Substitutions in an antibody Fv against exodeoxyribonuclease 7 small subunit

The target was exodeoxyribonuclease 7 small subunit from Magnetococcus marinus: MSSDKKQGFEASLERLEALVGELERGELPLEEALAAYEEGMKLARLCQKRLDSAEKRIEKIATPSGDEEA

The starting Fv, with VH and VL each numbered sequentially: VH: EVQLVESGGGLVQPGGSLRLSCAASGFTFSDYYMSWVRQAPGKGLEWVSLINTGGSTNYADSVKGRFIISRDNSKNTLYLQMNSLRAEDTAVYYCARVSASGRMSVWGQGTTVTVSS VL: DIQLTQSPSFLSASVGDRVTITCRASQGIDGPLAWYQQKPGKAPKLLIYGTSYLKSGVPSRFSGSGSGTEFKLTISSLQPEDFATYYCQQDDYFRNITFGQGTRLEIK

The predicted pose of the binder on its target:
Amino acid sequence: MSSDKKQGFEASLERLEALVGELERGELPLEEALAAYEEGMKLARLCQKRLDSAEKRIEKIATPSGDEEA
Amino acid sequence: EVQLVESGGGLVQPGGSLRLSCAASGFTFSDYYMSWVRQAPGKGLEWVSLINTGGSTNYADSVKGRFIISRDNSKNTLYLQMNSLRAEDTAVYYCARVSASGRMSVWGQGTTVTVSS
Amino acid sequence: DIQLTQSPSFLSASVGDRVTITCRASQGIDGPLAWYQQKPGKAPKLLIYGTSYLKSGVPSRFSGSGSGTEFKLTISSLQPEDFATYYCQQDDYFRNITFGQGTRLEIK
């Protein structure tokens, strides 16, 4: 996994946490709150996809037959 | 009323230092990311720096190592310490409140920094 | 770093015209894009956030669209008060905020 992909996940998570905080404060006008919610949902799905991809890469690394040199 | 008021601009020689302040009112300052954006005479907007609610910072490459953004939540004030100033740092410096999506919804009026011999 | 290039850099148009300003990113943008209006001697003002959402109080003649590398700001019927410079902006998840170079719009 490249450092760009890992840093991108952490940055994406920071953005999601900021969006949740903004929504929880409840100070946004309705339309801005809906836009923040939509961005948050899209970003949550992207974060989940990146976690699933990392999980599959870890499974390949941990597979014994894949690690052995001839 | 949500307001940001910058101060501390002035004339300074190359290699000098200035400290800008931005006084915030009308909102819970500690809940927001804050940023400095500058605009050289006749030029476009250039992002300078950002500080998050926990005090973590990011800088544009052009100012990294020379400028230090900070905040004092007890005083509702954002700061920019500018060191080793250069002629290309001449600009109007705006303080901006940053939303969760990275957009700047509230801006100050700006304070002018002139770096000249 | 993501660079934003606006076209045109300068535009002259008549009241009532439809105007489109394009912002092109050097690489695809995951996040939303914002548009700002700046009048001479004034701070910038947010017009559009999330690529297509109007900030409260912004006239409905303004609209935004786009995705990936190409984004547009449209003014459907230009008014005298729309004379200003317009900037697009992206934030790369708080790490690297960049603005387009600006489009100056003058009314004939």

All structures and binding effects described here were computed by a structure prediction model, not measured in a laboratory.

1. The first variant combined VH Y33D and A100Q with VL P32L and Y53W. VH Y33 had hydrogen-bonded to target E14, while VH A100 lay against target A18, L19 and E22. VL P32 had touched target E39, and VL Y53 target A35 and E38. The set was predicted to be strongly deleterious. No reliable pose emerged, possibly because larger side chains crowded close contacts.

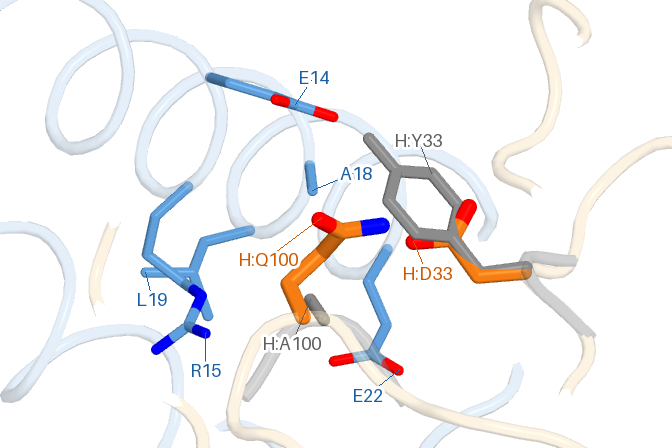
VH A100Q and Y33D, overlaid on the parent's pose near target E14, R15, A18, L19 and E22, with old side chains gray, new ones orange and target residues blue. Here and below, any dashes link polar atoms that lie close in one sampled model; a bond that most other predictions lack is treated as absent in the text.

2. VH Y32I, Y33I, S99T and G102R came next. The tyrosines had hydrogen-bonded to target E27 and E14, respectively; VH S99 had grazed target E22, and VH G102 target R15. Together the substitutions were expected to reduce affinity. The binding mode became uncertain, and isoleucine's inability to replace either hydrogen bond may have contributed.

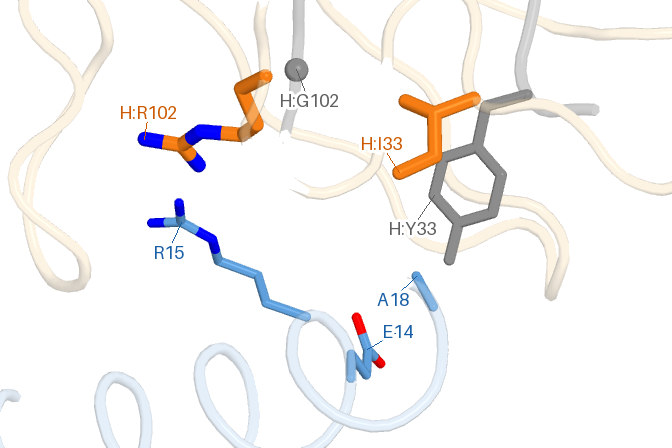
VH Y33I and G102R beside target E14, R15 and A18.

3. This variant paired VH N52I and G102A with VL Y53H and Y93R. The VH residues had only brushed target E14 and R15, whereas VL Y53 met target A35 and E38, and VL Y93 covered target A11, S12 and R15. The modelled interface deteriorated sharply. Without a dependable pose, the cause was unclear, though replacing both tyrosines plausibly cost packing.

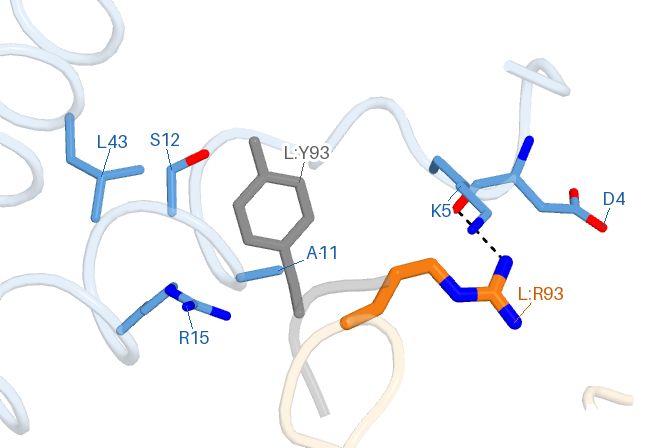
VL Y93R with target A11, S12, R15 and L43.

4. VH R103H altered a CDR-H3 residue with no consistent target contact. It was expected to enhance affinity greatly, and the variant became the parent. The histidine made no lasting contact either, but VL Y49 gained a hydrogen bond to the backbone of target E32. The benefit was presumably indirect, perhaps through the loop's conformation.

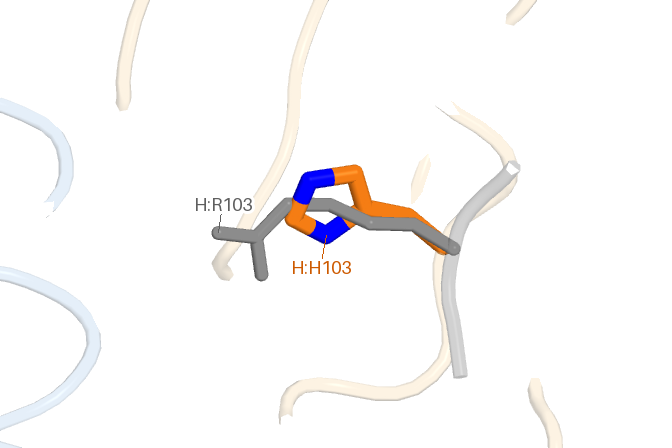
VH R103H, with no target residue close enough to draw.

5. VH S101R and G102P were joined by VL Y53N and Y93R. VH S101 had hydrogen-bonded to target E39, next to VH G102 and its faint contact with target R15. VL Y53 had engaged target A35 and E38, and VL Y93 now rested on target A11, R15 and L43. The combination was computed to be highly unfavorable. No convincing pose remained; arginine and proline may have fitted poorly into CDR-H3.

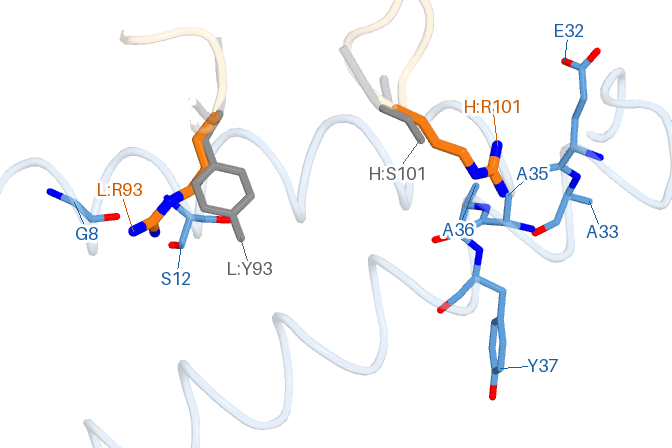
VL Y93R and VH S101R on the parent's pose, with target G8, S12, E32, A35 and A36.

6. VH S101G accompanied VL Y49F, Y53D and Y93R. The serine had bonded to target E39, VL Y49 and Y53 had lined target E32, A35 and E38, and VL Y93 had covered target A11, R15 and L43. A large drop in affinity was predicted. The Fv could not be placed reliably. Phenylalanine lacks tyrosine's hydrogen-bonding hydroxyl, and aspartate might repel target E38, but neither effect was isolated.

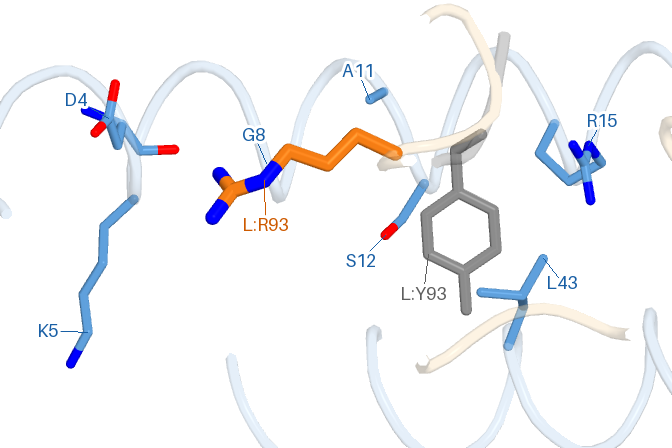
VL Y93R on the parent's pose, near target A11, S12, R15 and L43.

7. VL F94W enlarged a CDR-L3 ring that lay against target E14, R15 and A18. The modelled interface deteriorated. Tryptophan kept those partners, but packing was lost between VH Y33 and target E14, VL Y93 and target L43, and VL R95 and target A11. The bulkier ring probably displaced its neighbors.

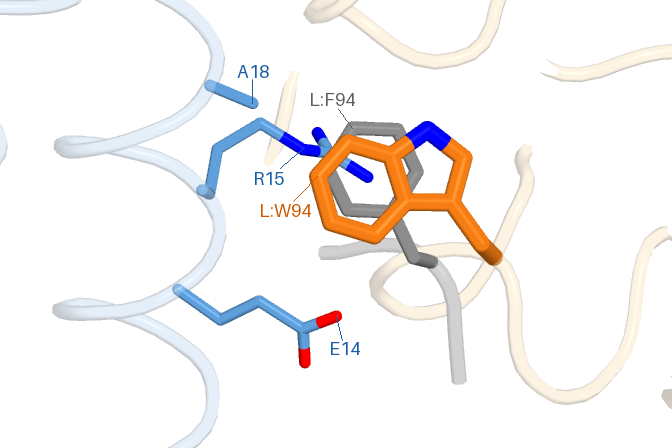
VL F94W against target E14, R15 and A18.

8. VL Y93D, made alone, replaced the ring resting on target A11, R15 and L43. It was predicted to be severely deleterious, and left no trustworthy pose. Although aspartate could in principle pair with target R15, this site seemed to need tyrosine's broad packing surface, consistent with the poor showing of every variant containing VL Y93R.

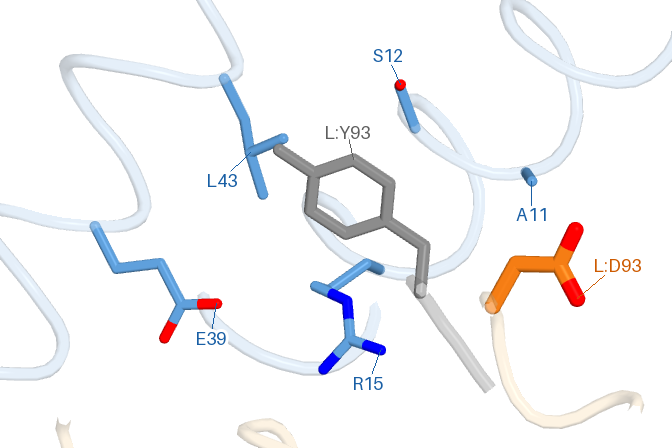
VL Y93D among target A11, S12, R15, E39 and L43.

9. VH D31S changed a CDR-H1 residue that touched target R25 and formed a salt bridge with it. The substitution was computed to be unfavorable. Serine still packed there but could not form the bridge, suggesting that the negative charge mattered.

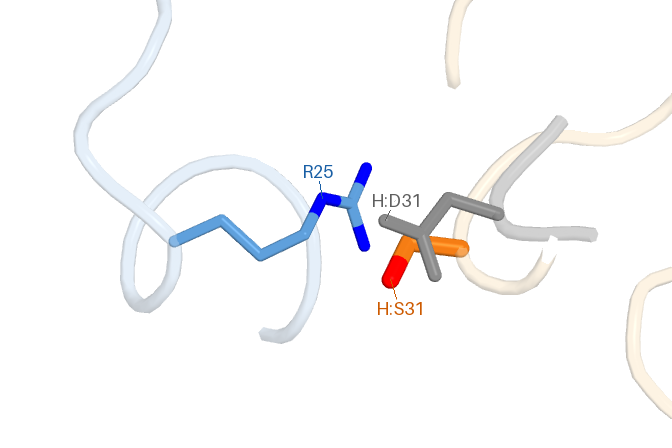
VH D31S next to target R25.

10. VH S99A and S101G were combined with VL G31L and F94Y. VH S99 had skimmed target E22, VH S101 had bonded to target E39, VL G31 had no stable partner, and VL F94 lay on target E14, R15 and A18. The modelled interface improved, making this the new parent. VH G101 hydrogen-bonded through its backbone to target R15, on which VL L31 also packed. VH A99 still skimmed target E22, and VL Y94 kept target E14 and R15 but not A18. VL D92 and Y93 gained contact with target Q7, while VL D30 lost its backbone bond to target K42. Closer enclosure of target R15 may have helped, though no single substitution could be credited.

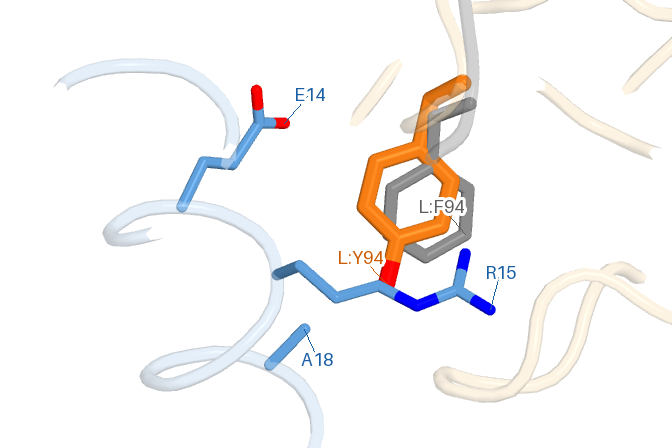
VL F94Y with target E14, R15 and A18.

11. VH G102S was tried with VL L31G, D92S and Y94R. VH G102 had lightly touched target R15, VL L31 and Y94 had packed on it, and VL D92 had hydrogen-bonded to target Q7. These were expected to reduce affinity substantially. The pose became unreliable, perhaps because target R15 lost its nonpolar neighbors and faced another positive charge.

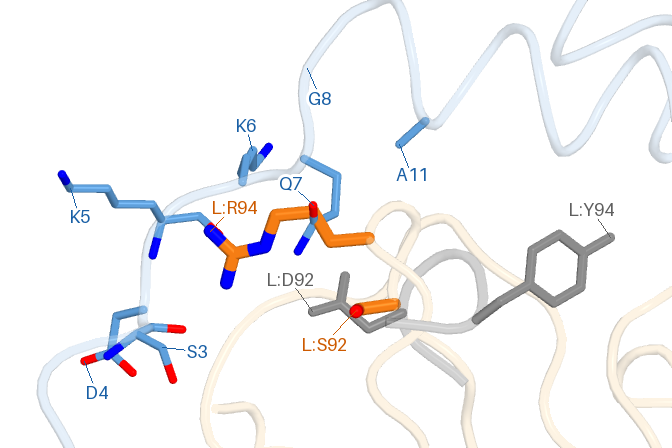
VL Y94R and D92S on the parent's pose, near target residues S3 through G8 and A11.

12. VL N96W put a large ring at a CDR-L3 position without a persistent target contact. It was predicted to be neutral, and the parent was retained. Tryptophan found no steady partner either, so its extra surface apparently went unused.

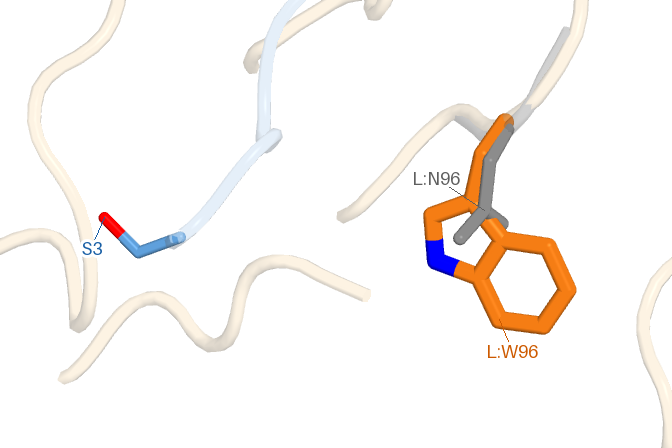
VL N96W near target S3.

13. VH G101E added an acidic side chain where glycine's backbone had bonded to target R15. The computed effect was very unfavorable, with no credible pose. Serine here had reached target E39, so glutamate probably met both limited space and a like charge.

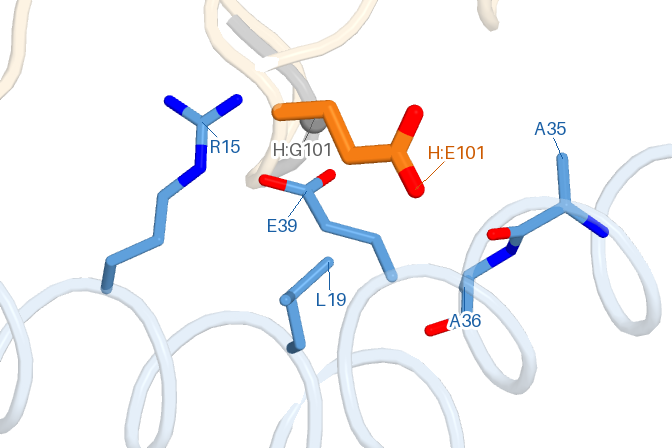
VH G101E on the parent's pose, among target R15, L19, A35, A36 and E39.

14. This variant carried VH Y32N, A100E, G101D and G102D. VH Y32 had only grazed target E27. VH A100 had packed on target A18, L19 and E22, with backbone bonds to target R15 and E22, while both glycines adjoined target R15. The modelled interface deteriorated badly. No pose was well supported, plausibly because the acidic loop was repelled by target E22 and E39.

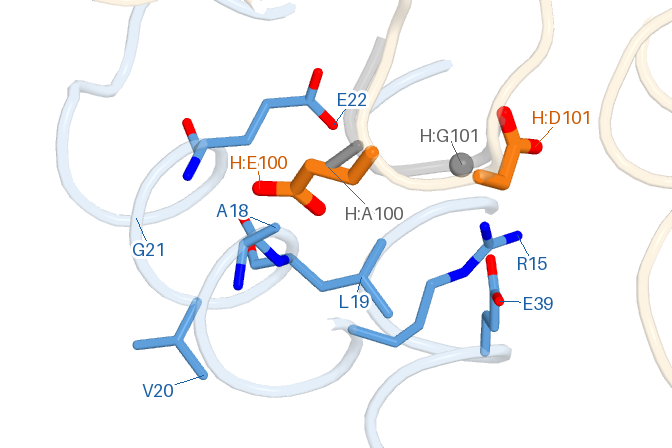
VH A100E and G101D on the parent's pose, with target R15, A18, L19, E22 and E39.

15. VL Y49R replaced a framework tyrosine that packed on target E32 and A35 and bonded to the former's backbone. It was expected to reduce affinity. Arginine kept the packing and formed a salt bridge with target E22, but the backbone bond disappeared. So did the bridges from VH D31 to target R25 and VL K55 to target E32, and the contact of VL R95 with target Q7. The new charge pair apparently could not repay those losses.

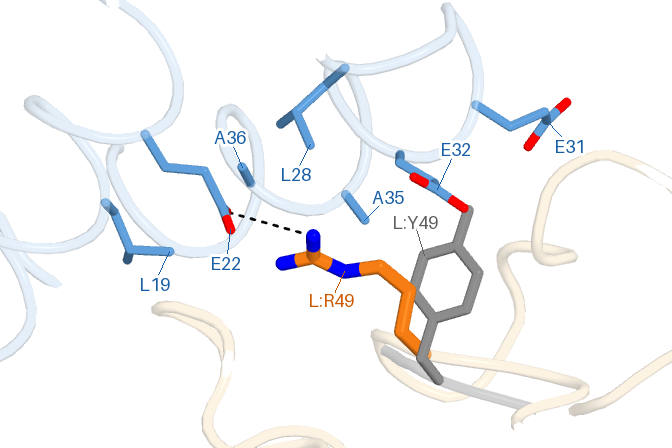
VL Y49R near target L19, E22, E32 and A35.

16. VH T53D came with VL K55A, Y94G and R95P. VH T53 had no regular partner, but VL K55 and R95 had formed salt bridges with target E32 and E14, respectively, and VL Y94 had packed on target E14 and R15. The prediction was strongly deleterious. No firm pose was found, conceivably because the set removed both complementary charges and a packing ring.

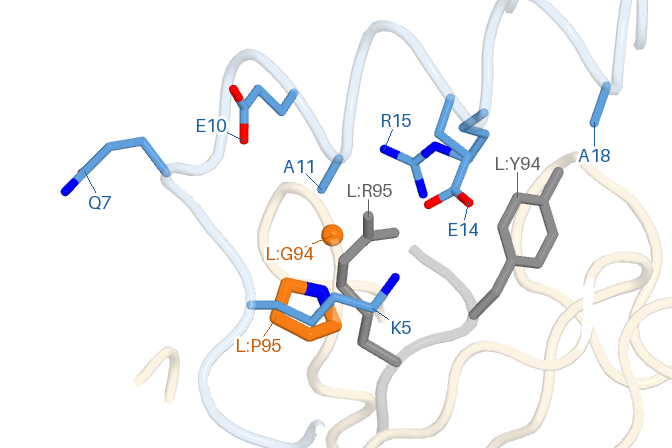
VL R95P and Y94G near target Q7, A11, E14 and R15.

17. VH Y32I and G102A were combined with VL P32L and Y94R. The VH residues had marginal contacts with target E27 and R15; VL P32 had rested on target E39, and VL Y94 on target E14 and R15. Affinity was expected to fall steeply. The pose was again unresolved; as in variant 11, arginine near target R15 was one possible cause.

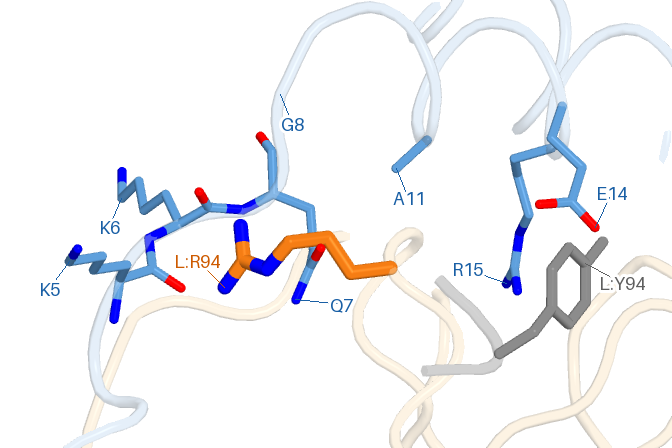
VL Y94R on the parent's pose, near target Q7, A11, E14 and R15.

The best design was variant 10, carrying VH S99A, S101G and R103H with VL G31L and F94Y. It was predicted to be far better than the start, with moderate confidence in its interface: VH: EVQLVESGGGLVQPGGSLRLSCAASGFTFSDYYMSWVRQAPGKGLEWVSLINTGGSTNYADSVKGRFIISRDNSKNTLYLQMNSLRAEDTAVYYCARVAAGGHMSVWGQGTTVTVSS VL: DIQLTQSPSFLSASVGDRVTITCRASQGIDLPLAWYQQKPGKAPKLLIYGTSYLKSGVPSRFSGSGSGTEFKLTISSLQPEDFATYYCQQDDYYRNITFGQGTRLEIK

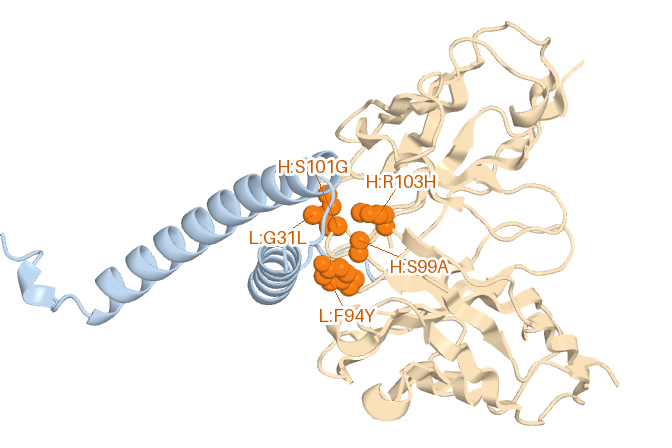
The final complex, with the target pale blue, the Fv pale orange and side chains differing from the start as orange spheres.

The predictions favored a binder that surrounded target R15, using VL D91 for a salt bridge, VL L31, Y93 and Y94 for packing, and the backbone of VH A100 and G101 for hydrogen bonds. Single substitutions supported tyrosine at VL 93 and 49, an acid at VH 31 facing target R25, and histidine over arginine at VH 103. The best design also kept small residues at VH 99 through 102, VL Y53 against target L34, A35 and E38, and basic VL K55 and R95 opposite target E32 and E14, although these were mostly tested in combination.

The models disfavored acids at VH 101 and VL 93, tryptophan at VL 94, and arginine at VL 49. On this glutamate-rich surface, they favored charges paired with specific partners while the tyrosine packing stayed intact.